# Nanobody design against crayfish regucalcin

The target was regucalcin from the crayfish Cherax quadricarinatus, possibly a single domain of it. The site centred on an exposed β-strand and its neighbouring loops, and the binder was a 120-residue nanobody.

Target sequence: MPDGMTIDIDGNLWVACFFGRQVICVDPKEAKVIRKIAIPSKNVTSVCWGGKDYSTLYVTSGALMTTPEERAAYPSSGGTFAVTGLGTKGTPPVNYKVNLDKLK

Starting nanobody: QVQLQESGGGLVQPGGSLRLSCAASGSISSINEVGWYRQAPGKQREQVATITSGGSTNYADSVKGRFTISRDNAKNTVYLQMNSLKPEDTAVYYCNAERQESPFIWTLSWGQGTQVTVSS

Folding the sequences together gives this model.
Amino acid sequence: MPDGMTIDIDGNLWVACFFGRQVICVDPKEAKVIRKIAIPSKNVTSVCWGGKDYSTLYVTSGALMTTPEERAAYPSSGGTFAVTGLGTKGTPPVNYKVNLDKLK
Amino acid sequence: QVQLQESGGGLVQPGGSLRLSCAASGSISSINEVGWYRQAPGKQREQVATITSGGSTNYADSVKGRFTISRDNAKNTVYLQMNSLKPEDTAVYYCNAERQESPFIWTLSWGQGTQVTVSS
Repeated sequence: MPDGMTIDIDGNLWVACFFGRQVICVDPKEAKVIRKIAIPSKNVTSVCWGGKDYSTLYVTSGALMTTPEERAAYPSSGGTFAVTGLGTKGTPPVNYKVNLDKLK
Repeated sequence: QVQLQESGGGLVQPGGSLRLSCAASGSISSINEVGWYRQAPGKQREQVATITSGGSTNYADSVKGRFTISRDNAKNTVYLQMNSLKPEDTAVYYCNAERQESPFIWTLSWGQGTQVTVSS
């Protein structure tokens, strides 16, 4: 079930950073951020792979608790972002507990 | 769907110059922001320079005074003029475009990159 994070074909995690105005890519073996994608919205809420062959990262955002000044600075808040050209892609989620044993 | 193609990379000696081009498959006048980013081996990708549709620019401190971003709407191309190049500028350079498709849908497109190597 996609939510605030998803996985790509290389086994890396893509994580929506709710207050961070970004999506990060994490190597779970090293627990290391290896890429950051700026998202021009205050609240970055979810990520999932889609599009043809799952090569587009869809990122949702919110305008929750934004001030008028923040909305002027980030007018795309609340929008959905289709991120292309990432050089990786997702797969459909497997239908069981795949995420349990990767966090060590 | 906006496709971006970078070109102009190569090998250059310290102190030299290169001009990178980012050609877009569609009109860049409709693109809200285009940026150049770079990634050196073993490092995270970093913003180098951006230019908005209105012509406003922003530069990383490490390149201010040496790099200039510009746009040519007639050619649908954004340029990065790189002067006084240093070995520290060695990286793959990527172009990125941000476009609003509708009030609630945005596209963020990345190119495949062009290698810049600054070495004696």

Numbering runs sequentially along each chain and follows no antibody scheme. All structures and outcomes here came from modelling, and none was checked by experiment.

Initially, the binder's F104, W106, L108 and W110 made backbone hydrogen bonds along the target's T80, A82 and T84, as paired strands do. Each mutant was built on the working design, the best so far, and compared with it.

## CDR3 and the target strand

In terms of predicted binding, I105L+L108Y was a step backward. The binder's I105 had rested on target T80, and L108 on target F81 and V83. The mutant could not be placed reliably. Tyrosine may have been too bulky beside the strand, but the swaps were not separated.

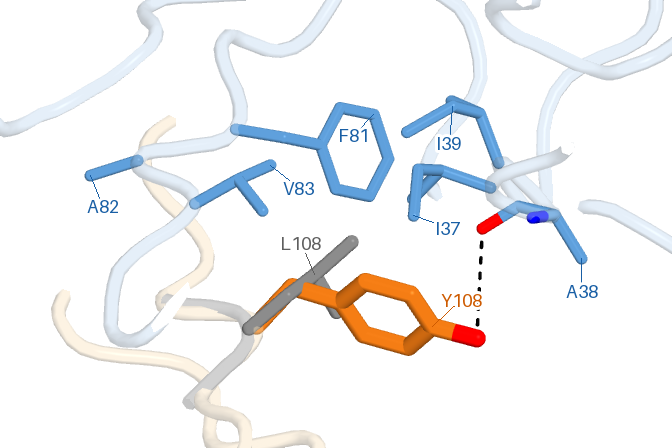
L108Y near target F81, A82 and V83, with the old side chain gray, the new one orange and target residues blue. The close-ups each come from a single predicted structure, whose polar contacts are dashed; only those that persist from model to model count as bonds in the text.

The binder with F104I was expected to bind less avidly than the working design. F104 had contributed only a backbone hydrogen bond to target T80, which isoleucine could in principle also make. The contacts therefore did not explain why the mutant lacked a dependable pose.

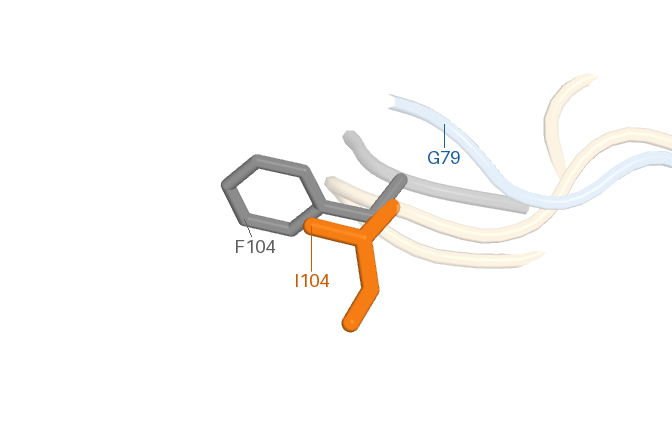
F104I beside target G79.

E98S+I105F+L108W underperformed the working design in the prediction. It shortened a CDR3 glutamate that had grazed target P40 and F81, and put large rings where I105 and L108 had met the strand. No trustworthy pose emerged, so crowding was only a possible cause.

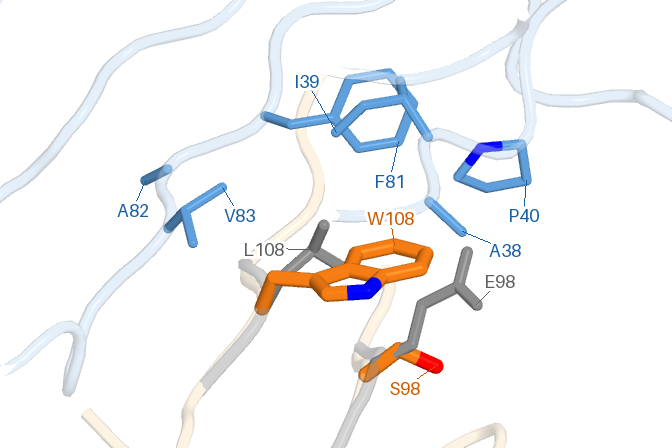
L108W and E98S near target P40, F81 and V83.

As a result of E98F, predicted affinity rose sharply. Where glutamate had only brushed target P40 and F81, phenylalanine settled against both, although the binder's L108 lost touch with F81. Covering these nonpolar rings with an aromatic side chain instead of a charge probably explained the gain. This became the working design.

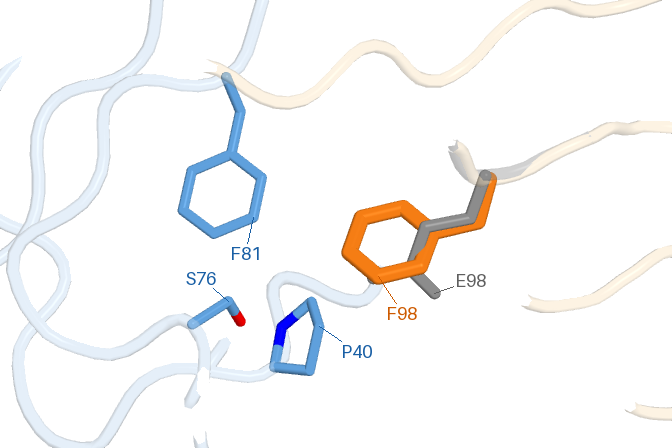
E98F with target P40, S76 and F81.

## CDR1, CDR3 and the patch around target P40

Engineered into that design, N32T+E33N+W106Y tightened modelled binding. Neither CDR1 position had made steady contact; now T32 grazed target P40 and S76, and N33 lay against P40. Y106 kept tryptophan's backbone bonds and its contacts with target S76 and F81, and added G79.

The pose shifted, bringing the binder's Y37 against target I37 and the backbone of A38, and Q44 against target R35. An unfavourable pairing of binder R45 with target R35 disappeared, as did hydrogen bonds from Q44 to target V33 and L108 to target T84. No single swap could be credited, and all three were carried forward.

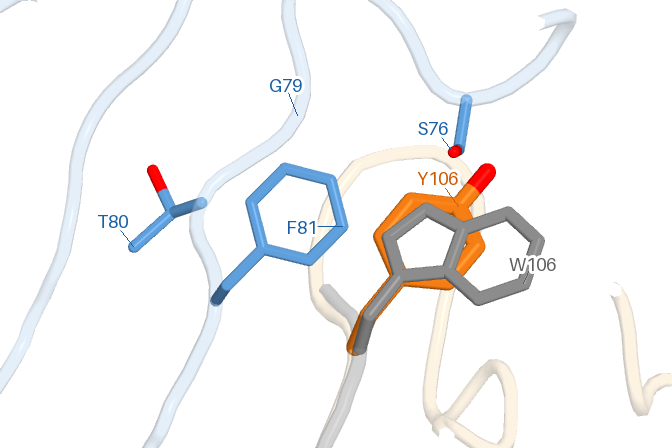
W106Y with target S76, G79, T80 and F81.

The reversion F98E was a worse predicted binder than the working design. F98 had by now covered target I39, P40, F81 and V83, whereas glutamate only skimmed target K36, I37 and A38 in a different pose. This supported the idea that the ring anchored the binder on that hydrophobic patch.

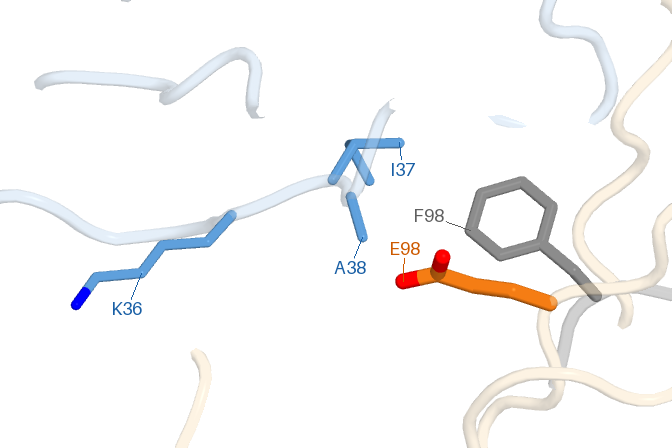
F98E near target K36, I37 and A38, with the old binder overlaid on the new pose.

For I105L+Y106R+T107R, computed binding took a large step backward. In a changed pose, L105 left target T80 for P40 and F81, while R107, replacing a threonine that had grazed target A82, lay on S76 and F81. R106 kept only the backbone bond to A82, suggesting that the strand pairing had been disturbed.

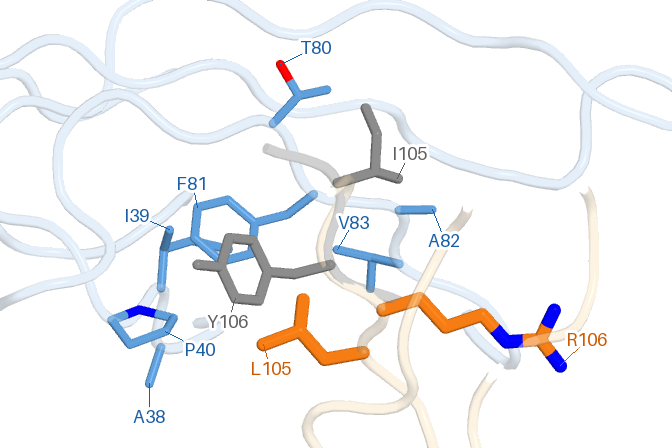
Y106R and I105L near target P40, T80, F81 and A82.

With I28F+F98E, the binder was expected to bind far less avidly. Glutamate again gave up the hydrophobic patch, just reaching target I37 and A38 in another pose. CDR1 position 28 made no steady contact before or after, so the contacts did not explain why this fared worse than F98E alone.

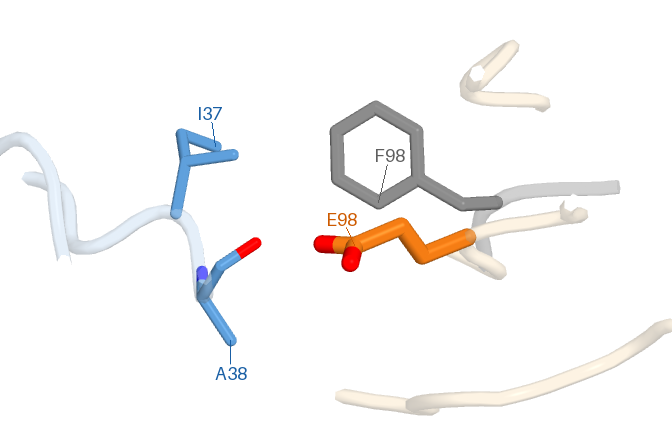
F98E near target I37 and A38, with the old binder overlaid on the new pose.

T52Y+F98Q+L108Q fell far short of the working design in the model. The binder sat differently: CDR2 position 52 moved from target Y74 to A38, and position 108 slid from A82 and V83 toward G85 and L86. Q98 hydrogen-bonded to the target's A38 backbone and left the patch. Making two hydrophobic side chains polar plausibly unseated CDR3.

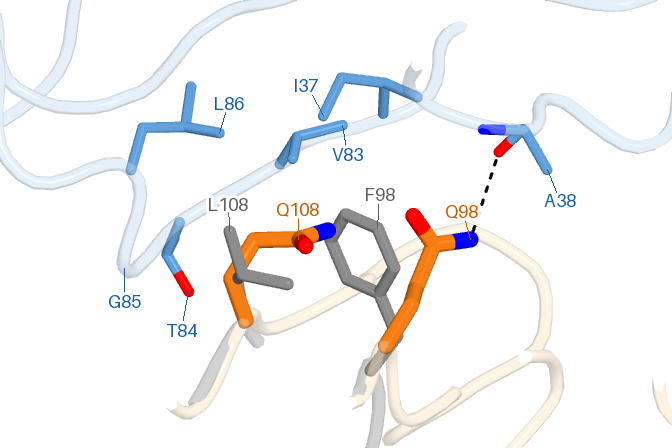
L108Q and F98Q near target A38, T84, G85 and L86, with the old binder overlaid on the new pose.

With F98E+F104Y+Y106W, much predicted affinity was lost. The model found no convincing placement, so the fate of the backbone bonds from positions 104 and 106 was unknown. F98E had been costly alone and probably contributed here.

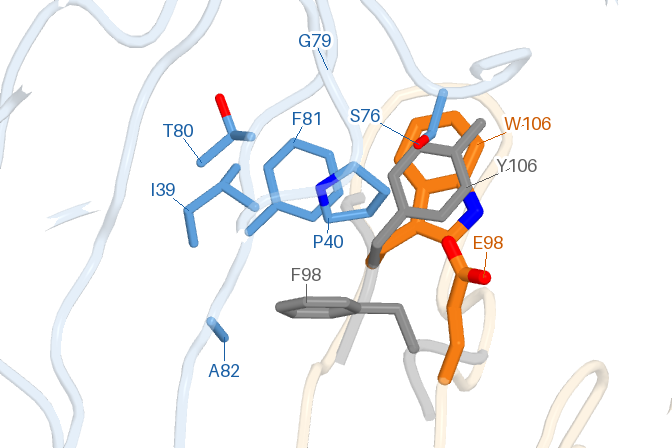
Y106W and F98E near target P40, S76, T80 and F81.

Introducing F98V+Y106R greatly loosened modelled binding. The pose changed, the small valine made no lasting contact, and R106 retained only its backbone bond to target A82. Both rings that had lain against target F81 were gone, a likely reason for the drop.

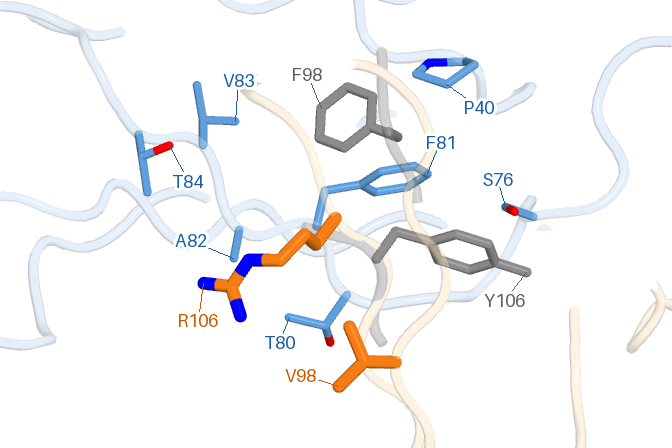
Y106R and F98V near target P40, F81 and A82.

## CDR2, CDR1 and the rim of the site

The T52E+F104R mutant was a better predicted binder than the working design. T52 had simply leaned on target Y74; glutamate kept that contact, hydrogen-bonded to Y74 and formed a salt bridge with target R21. R104 preserved the backbone bond to target T80. Elsewhere, binder L108 lost a hydrogen bond to target T84, and W110 lost contact with target I37. The new polar contacts offered a plausible explanation, though neither swap was tried alone. Both were kept.

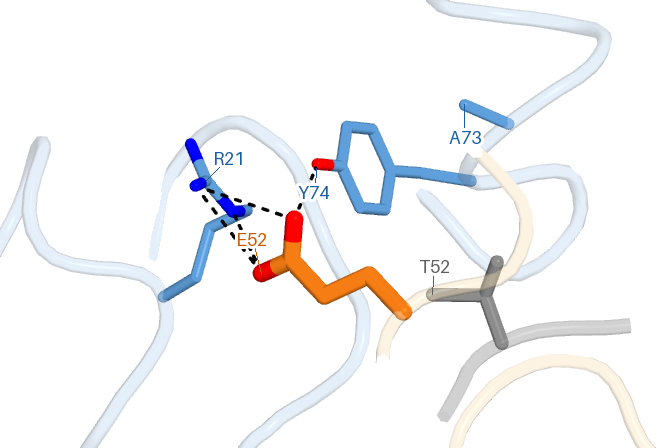
T52E with target R21, A73 and Y74.

For predicted binding, N33R was a major setback. Asparagine had sat against target P40, but arginine found no stable partner. The pose shifted, and the binder's Y37 and Q44 lost their hold on target I37, A38 and R35. A long, positively charged side chain apparently fitted poorly here, with effects reaching the framework.

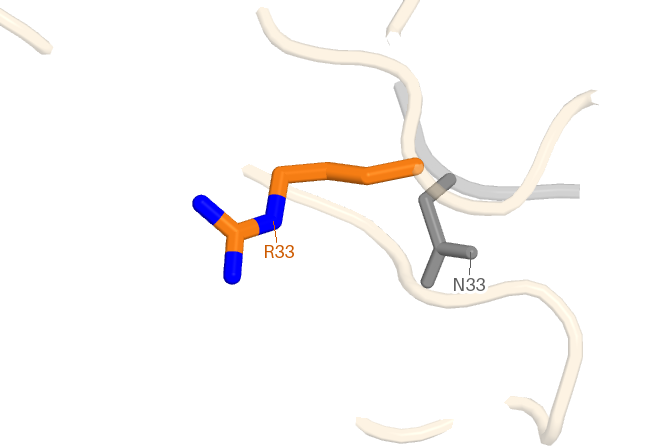
N33R, with the old binder overlaid on the new pose and no target residue close enough to draw.

The binder with E52Y was expected to bind about as avidly as the working design. Tyrosine gave up the salt bridge but lay against target R21, A38, P40 and Y74 and hydrogen-bonded to the R21 backbone. Binder T50, G54 and S56 gained contacts, while R45 lost a hydrogen bond to target R35. Broader packing seemed to offset the lost charge pair, and E52 stayed.

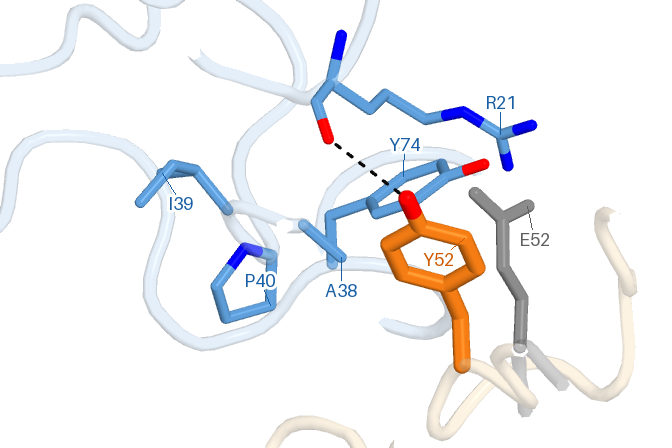
E52Y with target R21, A38, P40 and Y74.

## The strand and its flanking loops

N33M+I105H+Y106N underperformed the working design in the calculation. M33 touched target A38 as well as P40, but H105 scarcely reached target T80. N106 kept the strand pairing and F81 contact and, like binder Q100, hydrogen-bonded to target S76, yet it lost G79. The added hydrogen bonds may not have repaid the thinner packing.

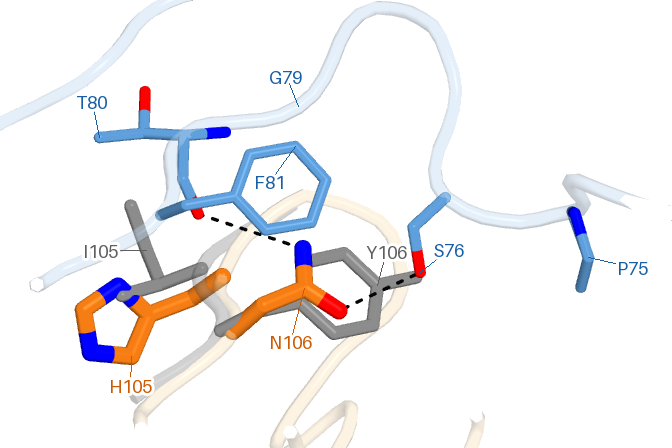
Y106N and I105H near target S76, G79, T80 and F81.

As a result of E52Y+F98I+I105S, predicted affinity fell steeply. In a shifted pose, Y52 touched target P40 and Y74 without R21. I98 reached target P40 and F81 but missed I39 and V83, and S105 only brushed T80. Since E52Y alone had been neutral, the smaller CDR3 side chains were the likelier cause.

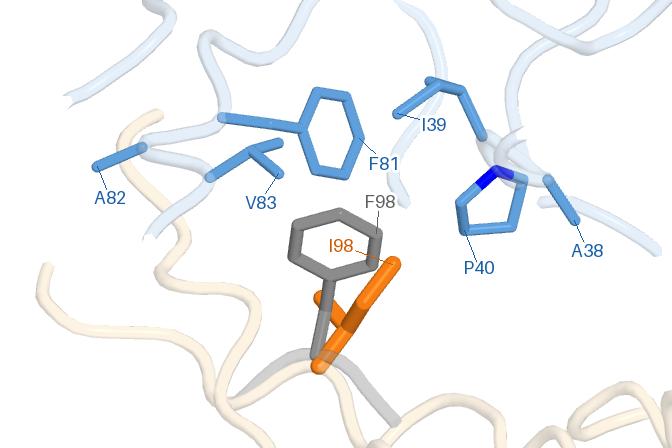
F98I with target I39, P40, F81 and V83.

Built into the working design, N33D+Y106F+L108P weakened modelled binding severely. D33 moved from target P40 to A38. F106 bonded to the backbone of target A82 and T84 instead of T80 and A82, and P108 moved on to G85. Proline lacks the backbone NH used in strand pairing, which may have encouraged this slip in register.

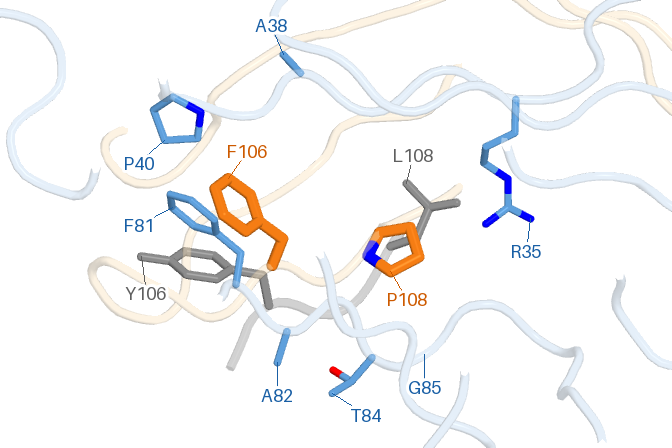
Y106F and L108P near target F81, A82, T84 and G85, with the old binder overlaid on the new pose.

The S53Y+Y106I+T107V mutant was about as good a predicted binder as the working design and was not adopted. In CDR2, Y53 traded a hydrogen bond to the target's A73 backbone for packing against that residue. V107 grazed target A82 as threonine had, and binder Q100 gained a hydrogen bond to target S76. I106 reproduced tyrosine's contacts, suggesting that this position did not require a ring.

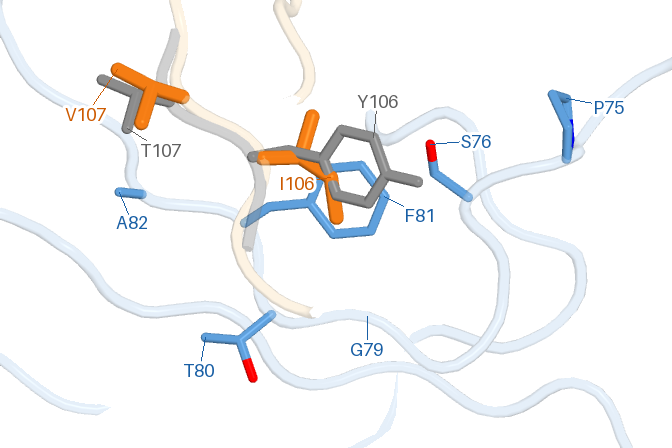
Y106I and T107V near target S76, G79, F81 and A82.

In terms of computed binding, F98L+L108K was a long step backward. It removed the ring from the hydrophobic patch and put a charge where leucine had met target V83. Either could have hurt, and no reliable pose was available to distinguish them.

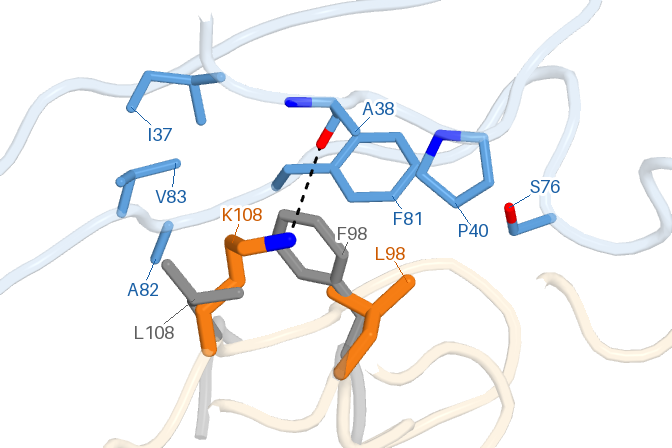
L108K and F98L near target P40, F81 and V83.

## What the target wants

The best design combined N32T+E33N+T52E+E98F+F104R+W106Y. It was predicted to bind far better than the start, with a confidently modelled interface.

Best design: QVQLQESGGGLVQPGGSLRLSCAASGSISSITNVGWYRQAPGKQREQVATIESGGSTNYADSVKGRFTISRDNAKNTVYLQMNSLKPEDTAVYYCNAFRQESPRIYTLSWGQGTQVTVSS

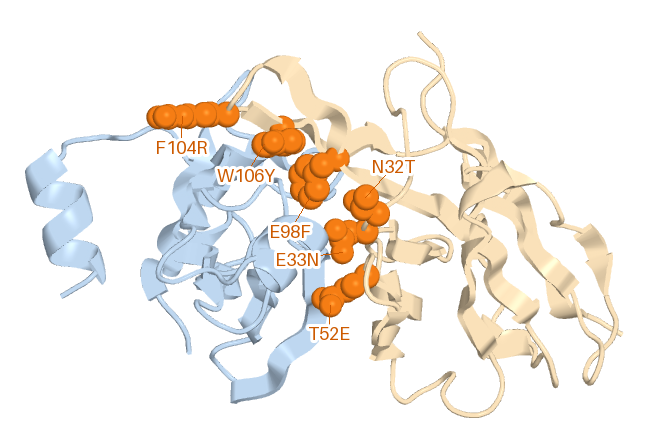
The whole final complex, with the target pale blue, the binder pale orange and side chains that differ from the start as orange spheres.

Above all, the predictions favoured phenylalanine at binder position 98, covering target I39, P40, F81 and V83. Every mutant that replaced it lost ground, although only glutamate was tried alone.

They also favoured keeping binder residues 104 to 110 paired along target T80 to T84. Position 106 suited tyrosine or, in one combination, isoleucine against target S76, G79 and F81. Position 104 accepted phenylalanine or arginine, but isoleucine fared worse. I105 and L108 were best left alone, though their replacements always came with other swaps.

At the rim, the models favoured glutamate or tyrosine at binder position 52, facing target R21 and Y74. They also favoured the compact, neutral N33 against target P40, with framework Y37 and Q44 holding target I37, A38 and R35. The predictions argued against arginine at 33, glutamate at 98 and, less directly, arginine at 106 or proline within the paired strand.